# Side-chain swaps in an antibody against a NIPSNAP domain-containing protein

A loop glutamate, met through both its backbone and its side chain, marked the site where an antibody Fv was modelled on a NIPSNAP domain-containing protein from Pseudomonadota. All structures and binding changes described here were computational predictions, not observations.

Target sequence: MLLDVRTYTARPGTLKKHLALYEEYGFDIQRKHLGEPLAYLVAESGKLNCYTHIWVYQDAADRSERRNNLQADPAWAVYLEKSANAAYLVSQENQLMTPAKFAPLK

Starting design: VH: QVQLVQSGAEVKKPGASVKVSCKASGYIFIIYFMEWVRQAPRQGLEWMGEIKPGSGVTRLNQKFKDRVTMTRDTSTSTVYMELSSLRSEDTAVYYCARGNWWRGFDYWGQGTLVTVSS VL: DIVMTQTPLSLSVTPGQPASISCRSSQSLVKSTGRTKLYWYLHKPGQPPQLLIYEVSRRASGVPDRFSGSGSGTDFTLKISRVEAEDVGVYYCMQLLQPPYTFGGGTKVEIK

Modelled complex:
């Protein structure tokens, strides 16, 4: 099991607008290719104006295949163009992680 | 290849409970929903509810209200459906099915016959 | 709840002839994203139900191209261009727009 833990930061005051854009144009297409996300979390304290979303893969080969399929979908390209034009996002980062042996992964 | 294997047929008396299991293999268990659908004799298909195995969150058909409980065990990739306070009209074949918002219920278990008789 | 109404209740078809099944929903099945959440299943004797068509017109993997789906809004049709013996069973439409997810009453297809 391989987890892709992604954290995106938006300009102050624009996070809700970004999430609305994503929900309308990106979320369904991303789920089509990647399946249901493990979590989709909005920061309540600390580093504000960011959110973390987690995707689950069998392994690196599965991640590569499913992400290639996502990138090839014209509807994903539409979302990416709208997101780039809106310019709400200022940075994005990820960590590829595996569960610890004792983890109670649900 | 995706497989859903259900527990065997059961015979119950009115007022009892039944717990049907559905073991999944051949895919990542926690990134798809699991659906429960039943078919009573000479009737159509009826959706009972669903569970998201990653979180354990459920959405249940209100018709079954407090009588249905759905759970899962992620260590065994198994979903359970428990129906309590059984009535004769609960006699049906109970199916689990893998679900997602896009393709719907794309793979089904073999079905579990539950017979409720006095 | 969204009511799904199928017609006819049964069909008796000469092998090689076309068949057509109608499904009508009590409200539009179009999601805010523009997707239409209408699905078709075949329940053959002695087997679990199988997915034939998803989102109105898309064939599931392994489904022969003699099966086609069409329609919009509230009115949908499943067509079998040439019915074969293996197509015998009960056909169900289903909506996946909102819970409770609901099926049509079924259409039994038989060979003459």
């Amino acid at each position: 099991m391989l987890l892709d833990v992604r954290t995106y930061t938006a300009r102050p005051g624009t996070l809700k607008k970004h999430l609305a854009l994503y929900e309308e144009y990106g979320f369904d297409i991303q789920r089509k290719h990647l399946g249901e996300p493990l979590a989709y979390l909005v920061a309540e304290s600390g580093k504000l104006n960011c959110y973390t979303h987690i995707w689950v893969y069998q392994d690196a080969a599965d991640r590569s295949e499913r992400r290639n399929n996502l990138q090839a979908d014209p509807a994903w390209a539409v979302y990416l163009e709208k997101s780039a034009n809106a310019a709400y996002l200022v940075s994005q980062e990820n960590q590829l992680m595996t569960p610890a042996k004792f983890a109670p992964l649900k | 290849q995706v497989q859903l294997v259900q527990s065997g047929a059961e015979v119950k008396k009115p007022g009892a409970s039944v717990k049907v299991s559905c073991k999944a293999s051949g895919y990542i268990f926690i990134i798809y929903f699991m659906e429960w659908v039943r078919q009573a004799p000479r009737q159509g298909l009826e959706w009972m509810g669903e569970i998201k195995p990653g979180s354990g969150v459920t959405r249940l058909n209100q018709k079954f209200k407090d009588r249905v409980t759905m759970t899962r065990d992620t260590s065994t990739s198994t979903v359970y459906m428990e129906l309590s306070s059984l009535r004769s009209e609960d006699t049906a074949v109970y199916y689990c099915a893998r679900g997602n918002w896009w393709r719907g219920f794309d793979y089904w278990g073999q079905g579990t016959l539950v017979t409720v008789s006095s | 709840d969204i009511v799904m109404t199928q017609t006819p209740l049964s069909l008796s078809v000469t092998p090689g002839q076309p068949a057509s099944i109608s499904c009508r929903s009590s409200q539009s099945l179009v999601k805010s994203t523009g997707r239409t959440k209408l699905y078709w299943y075949l329940h053959k004797p002695g087997q679990p139900p199988q997915l034939l068509i998803y989102e109105v017109s898309r064939r599931a993997s392994g489904v022969p191209d003699r099966f086609s789906g069409s329609g919009s809004g509230t009115d949908f049709t499943l067509k079998i261009s040439r019915v074969e013996a293996e197509d015998v069973g009960v056909y169900y439409c289903m909506q996946l727009l909102q819970p409770p997810y609901t099926f049509g009453g079924g259409t039994k297809v038989e060979i003459k």

Numbering runs sequentially along each chain, without an antibody scheme. The glutamate, target E36, formed a backbone hydrogen bond with heavy-chain I31 and a salt bridge with heavy-chain K52, and it rested against heavy-chain F33. Heavy-chain I28, I30 and I31 of CDR-H1 gathered around V56 on a target strand. A charged target helix bearing D28, R31 and K32 met heavy-chain W101 and W102 of CDR-H3 and light-chain K31 of CDR-L1.

Each variant was built on and compared with the working design, the best one so far.

## Heavy-chain I31->W and W101->Y

These swaps amounted to a large predicted loss of binding. Heavy-chain I31 had fitted against target G35 and V56, and heavy-chain W101 had covered target D28, R31 and K32. The variant could not be placed reliably, and with both patches altered, neither swap could be blamed alone.

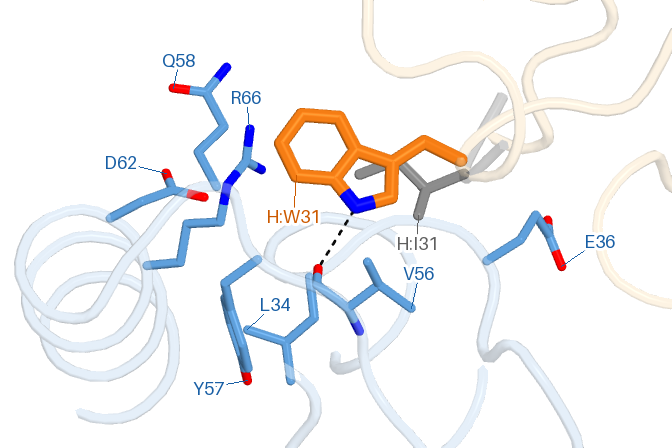
Heavy-chain I31->W near target E36, V56 and R66, with the old side chain gray, the new one orange and target residues blue. Dashes in these pictures mark polar contacts in a single prediction; a bond that most other predictions lack is treated as absent in the text.

## Heavy-chain I31->V and light-chain K31->N

When this pair entered the working design, predicted binding was greatly weakened. Valine shortened the side chain facing target V56, while neutral asparagine could not reproduce the lysine's salt bridge to target D28. Either might have mattered, but no dependable pose emerged to distinguish them.

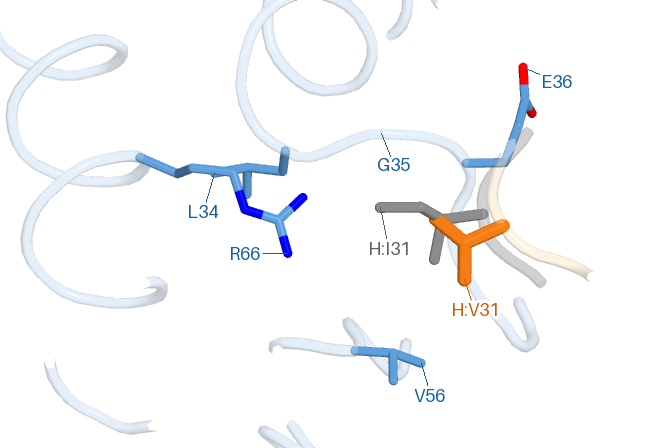
Heavy-chain I31->V beside target G35, E36 and V56.

## Heavy-chain I30->D, I31->Y and W102->T

Computed against the working design, the outcome was strongly negative, with no settled binding mode. Aspartate brought a charge to a position that had touched nonpolar target V56, and threonine removed the broad ring that had lain against target K32. Both were plausible costs, and the tyrosine's share was unknown.

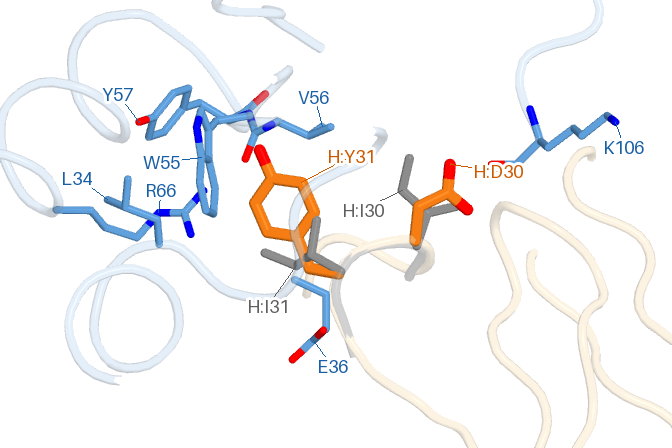
Heavy-chain I31->Y and I30->D, laid onto the earlier pose near target E36, V56 and R66.

## Heavy-chain W101->R and light-chain K31->N

This variant ranked far below the working design in predicted binding, and its placement was uncertain. Arginine might have paired with target D28, but it replaced a ring that also touched positively charged target R31 and K32. Repulsion there may have compounded the loss of the light-chain salt bridge.

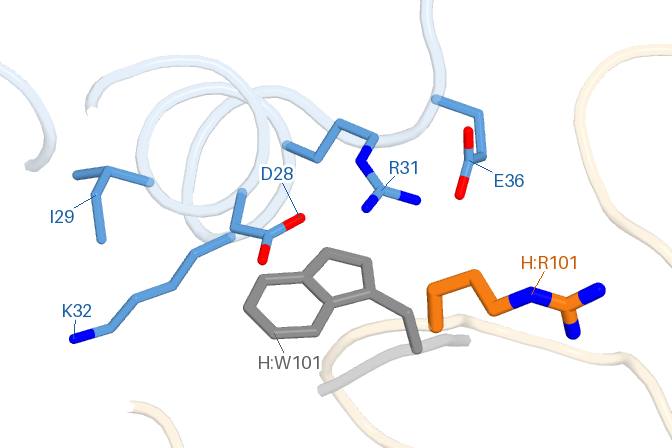
Heavy-chain W101->R facing target D28, R31 and K32.

## Heavy-chain I31->Y and S55->T, light-chain R35->Y

The modelled hold on the target was neither tighter nor looser. Heavy-chain Y31 kept contact with target V56 and hydrogen-bonded to target R66 and the L34 backbone, while heavy-chain T55 only grazed target L38. Light-chain Y35 lay against target D28, I29 and K32, where arginine had merely brushed I29, and light-chain T33 gained a hydrogen bond to target D28.

However, target E36 lost its backbone bond to heavy-chain position 31 and its salt bridge to heavy-chain K52. Gains and losses apparently cancelled, and the starting design was retained.

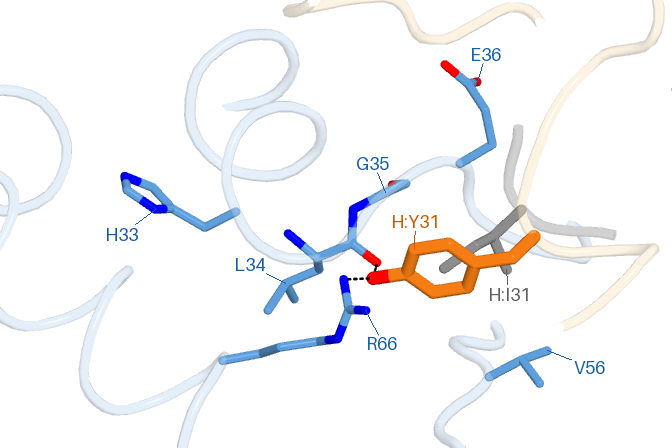
Heavy-chain I31->Y among target L34, V56 and R66.

## Heavy-chain W101->F and W102->F, light-chain K31->S

These swaps were a predicted gain for binding. The smaller rings reached the same target residues as the tryptophans. Serine gave up the salt bridge to target D28, but light-chain R35 formed one instead, and light-chain T33 added a hydrogen bond to that aspartate. Slimmer rings may have let CDR-L1 settle differently against the helix. All three swaps passed into the working design.

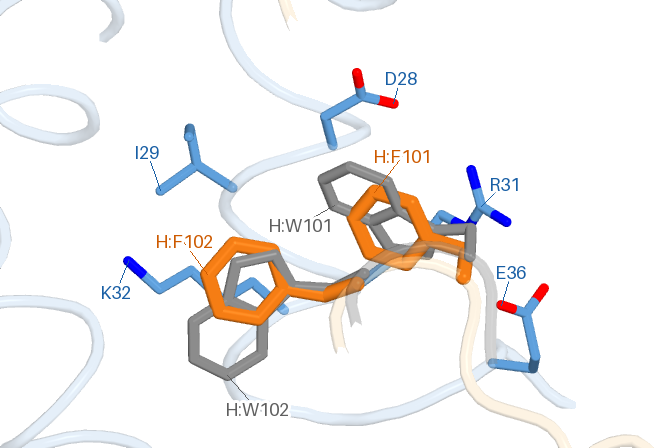
Heavy-chain W101->F and W102->F beside target D28, R31 and K32.

## Heavy-chain F101->W and F102->W

When both tryptophans returned, predicted binding was greatly weakened. The phenylalanines' contacts with target D28, R31 and K32 gave way to an unresolved interface. With light-chain S31 held constant, this comparison favored the smaller rings as a pair, without showing which position mattered more.

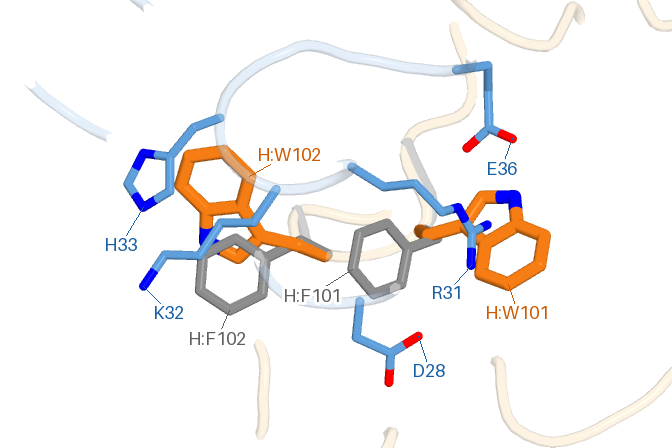
Heavy-chain F101->W and F102->W, superimposed on the earlier pose near target D28, R31 and K32.

## Heavy-chain F101->W and F102->W, light-chain T33->N

The computed outcome against the working design was strongly negative, and no reliable pose was found. Light-chain T33 had hydrogen-bonded to target D28, a contact that asparagine might have disturbed. The tryptophan pair had already caused a large loss by itself, however, so little could be concluded about asparagine.

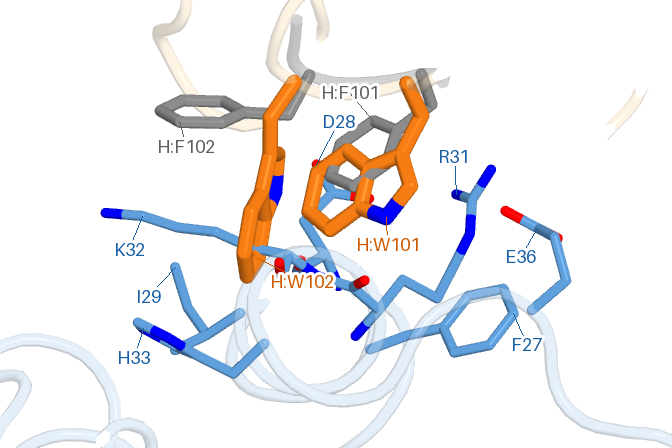
Heavy-chain F101->W and F102->W, laid onto the earlier pose beside target D28, I29, R31 and K32.

## Heavy-chain F101->W and F102->W, light-chain R35->F

This combination ranked far worse in predicted binding and lacked a convincing pose. Phenylalanine could not keep the arginine's salt bridge to target D28, and light-chain S31 offered no replacement charge. The accompanying tryptophans again obscured the effect of the light-chain swap.

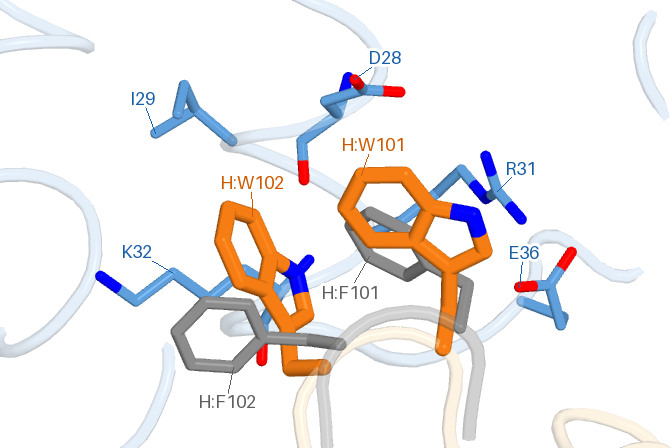
Heavy-chain F101->W and F102->W, overlaid on the earlier pose near target D28, K32 and E36.

## Heavy-chain F101->W, light-chain T33->N and R35->F

The modelled hold became much looser, with no trustworthy geometry. All three replaced residues had touched target D28, through ring packing, a hydrogen bond and a salt bridge, respectively. Keeping heavy-chain F102 was evidently insufficient when these partners of the aspartate changed together.

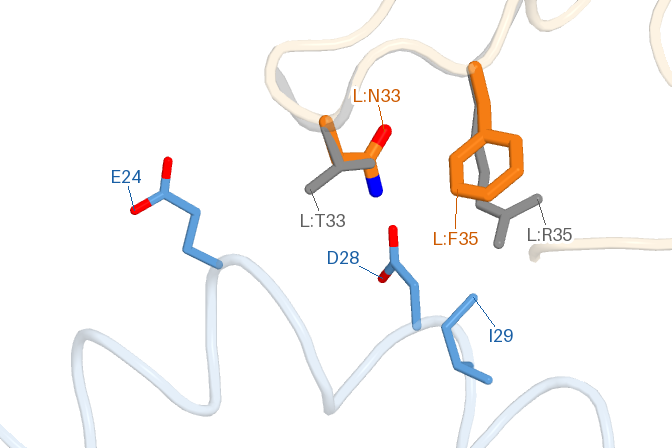
Light-chain T33->N and R35->F, laid onto the earlier pose near target E24, D28 and I29.

## Heavy-chain F102->W, light-chain S31->K and R35->F

Together, these swaps gave a predicted gain for binding. Light-chain K31 took over the salt bridge to target D28, while light-chain F35 spread across target D28, I29 and K32, a good chemical match for the isoleucine and the lysine's hydrocarbon stem. Heavy-chain W102 still met target K32, although heavy-chain I31 lost contact with target G35.

The variant became the working design. Both incoming rings had appeared in poor variants, but always alongside heavy-chain W101 and light-chain S31. Their value therefore seemed to depend on heavy-chain F101, a charged partner for target D28, or both.

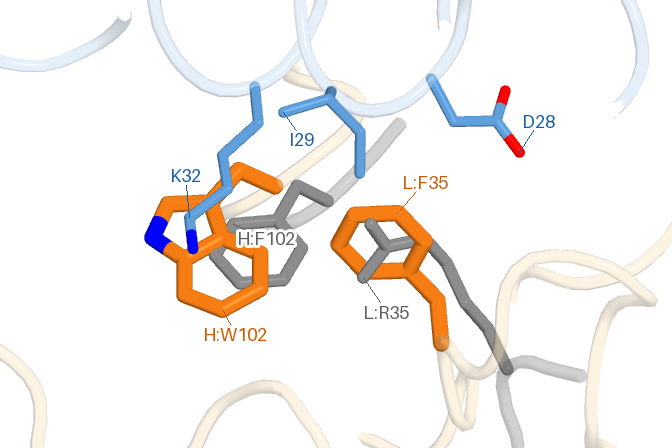
Light-chain R35->F and heavy-chain F102->W beside target D28, I29 and K32.

## Heavy-chain I28->H, I30->L and I31->H

When these swaps were introduced, predicted binding was weakened. Heavy-chain H28 and H31 added hydrogen bonds to the target backbone at Y57 and V56, respectively, and the backbone bond to target E36 survived. Further contacts appeared elsewhere, including a hydrogen bond from heavy-chain T74 to the target P104 backbone.

Yet heavy-chain positions 28 and 30 both left target V56, with the leucine resting on target M1 and L105. The new polar contacts probably failed to repay the disruption of this nonpolar cluster.

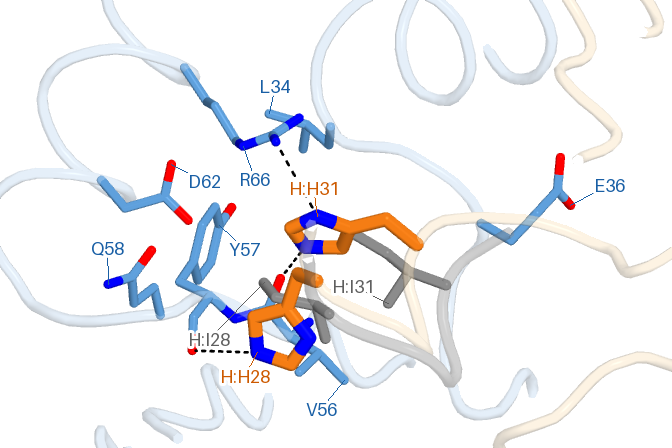
Heavy-chain I31->H and I28->H near target E36, V56, Y57 and Q58.

## Heavy-chain Y27->F and light-chain T33->G

Computed against the working design, the outcome was flat, and neither swap was kept. Heavy-chain Y27 had only skimmed target Q58, and phenylalanine made no lasting contact. Glycine gave up the threonine's packing and hydrogen bond with target D28, suggesting that these were dispensable in a design carrying light-chain K31 and F35.

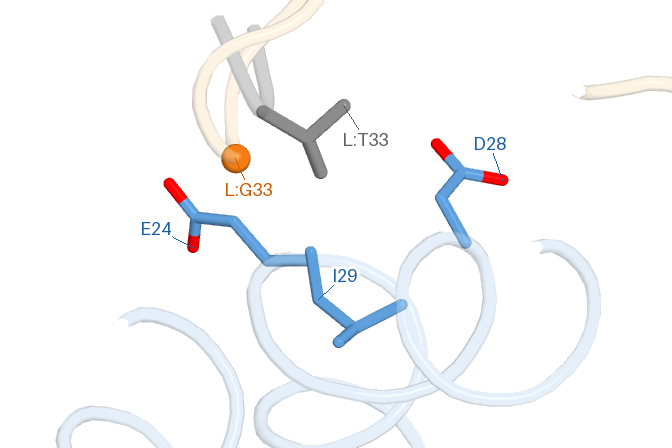
Light-chain T33->G near target E24, D28 and I29.

## Heavy-chain R103->K and light-chain T33->K

This pair ranked above the working design in predicted binding and was carried forward. Neither lysine touched the target steadily, the threonine's hydrogen bond to target D28 disappeared, and light-chain K31 now lay near the like charge of target R31. The contacts did not explain the improvement.

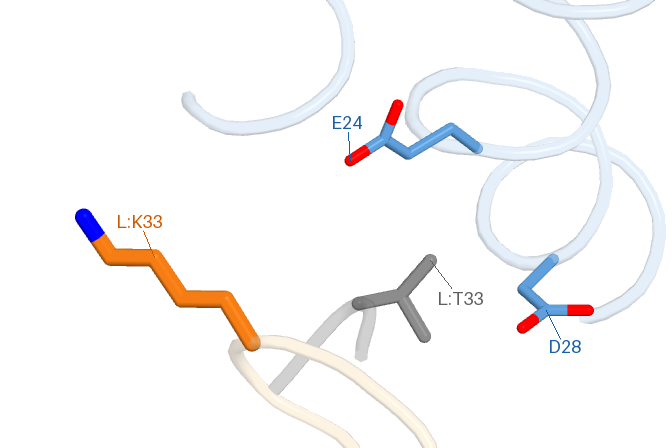
Light-chain T33->K with target E24 and D28.

## Heavy-chain I28->Y, F33->D and K52->N

The predicted hold was much looser, and the complex was poorly defined. Heavy-chain I28 had lain along target V56, Y57 and Q58, while heavy-chain F33 and K52 had pressed against target E36. Adding an acid and removing a positive charge beside that glutamate probably caused repulsion, though the bulkier tyrosine could also have contributed.

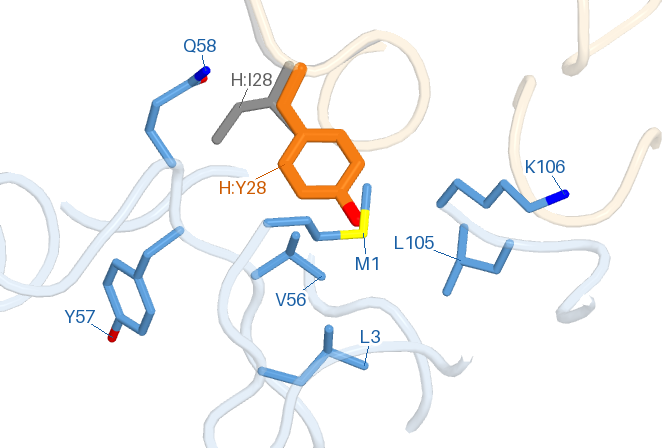
Heavy-chain I28->Y, superimposed on the earlier pose near target V56, Y57 and Q58.

## Heavy-chain F101->E and W102->D, light-chain F35->N

These swaps meant a large predicted loss of binding, with no credible pose. Three rings that had together covered target D28, I29, R31 and K32 became polar side chains. Acids might seem suited to target R31 and K32, but they sacrificed broad packing surfaces and risked repelling target D28.

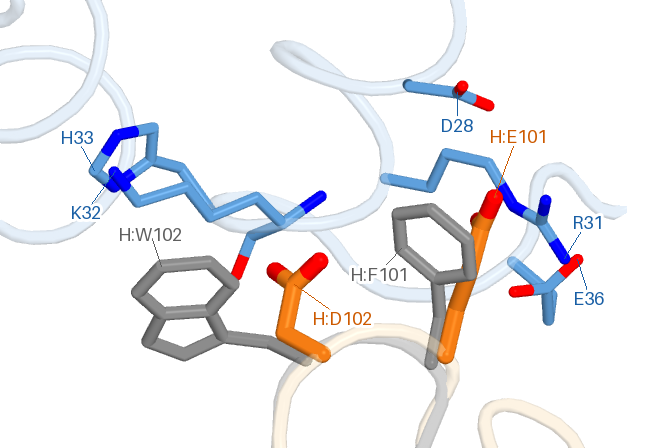
Heavy-chain F101->E and W102->D, laid onto the earlier pose by target D28, R31 and K32.

## Heavy-chain I30->Y, F101->E and W102->N

With these swaps in the working design, predicted binding was greatly weakened and the pose became uncertain. Heavy-chain I30 had touched target V56 and L105, where tyrosine may have fitted poorly. As in the preceding variant, removing the CDR-H3 rings from target D28, R31 and K32 was a likely cost.

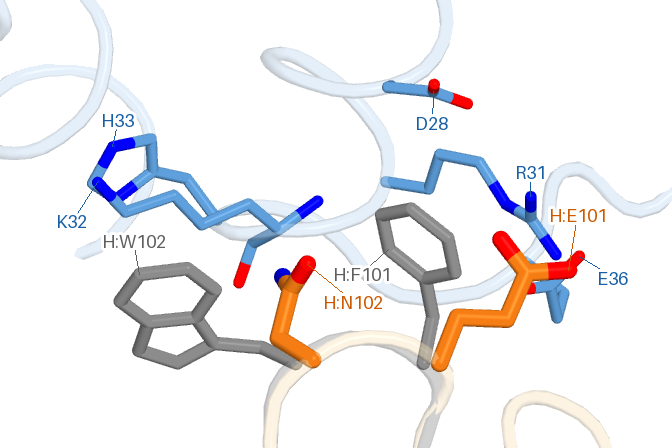
Heavy-chain F101->E and W102->N, overlaid on the earlier pose near target D28, R31 and K32.

## Heavy-chain F101->L and light-chain F35->L

The computed outcome against the working design was strongly negative. Heavy-chain L101 still reached target D28 and R31, but light-chain L35 kept only target D28, losing I29 and K32. Hydrophobicity alone thus seemed insufficient, and at least one position apparently needed the reach and flat face of a ring.

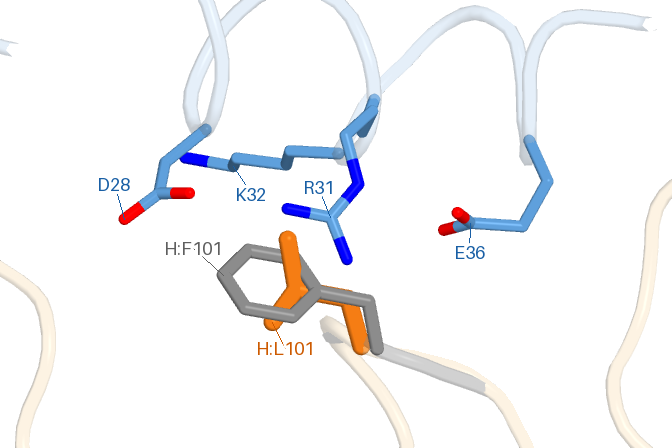
Heavy-chain F101->L beside target D28, R31 and K32.

## The resulting design and the target's preferences

The best design overall carried heavy-chain W101->F and R103->K with light-chain T33->K and R35->F. It ranked far above the start in predicted binding, and its interface was modelled with confidence.

Final design: VH: QVQLVQSGAEVKKPGASVKVSCKASGYIFIIYFMEWVRQAPRQGLEWMGEIKPGSGVTRLNQKFKDRVTMTRDTSTSTVYMELSSLRSEDTAVYYCARGNFWKGFDYWGQGTLVTVSS VL: DIVMTQTPLSLSVTPGQPASISCRSSQSLVKSKGFTKLYWYLHKPGQPPQLLIYEVSRRASGVPDRFSGSGSGTDFTLKISRVEAEDVGVYYCMQLLQPPYTFGGGTKVEIK

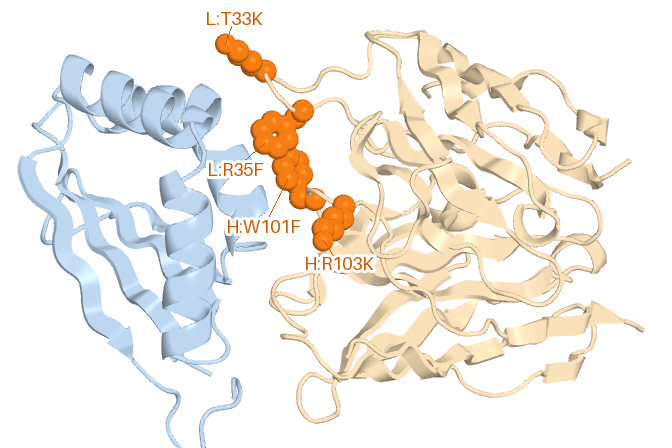
The whole final complex, with the target pale blue, the binder pale orange and side chains that differ from the start as orange spheres.

On the target helix, the predictions favored aromatic cover: heavy-chain F101 on target D28 and R31, tryptophan or phenylalanine at heavy-chain position 102 on target K32, and light-chain F35 across target D28, I29 and K32. Every working design also gave target D28 a positive partner, either light-chain K31 or R35. Lysines at heavy-chain position 103 and light-chain position 33 were favored as a pair, for unclear reasons.

On the strand and loop, the predictions favored nonpolar heavy-chain I28, I30 and I31 around target V56, with heavy-chain F33, K52 and the I31 backbone holding target E36.

Because swaps always came in groups, the cautions applied to combinations. The predictions disfavored those that replaced the helix-facing rings with polar residues or leucines, paired heavy-chain W101 with light-chain S31, put an acid beside target E36, or traded packing around target V56 for extra hydrogen bonds.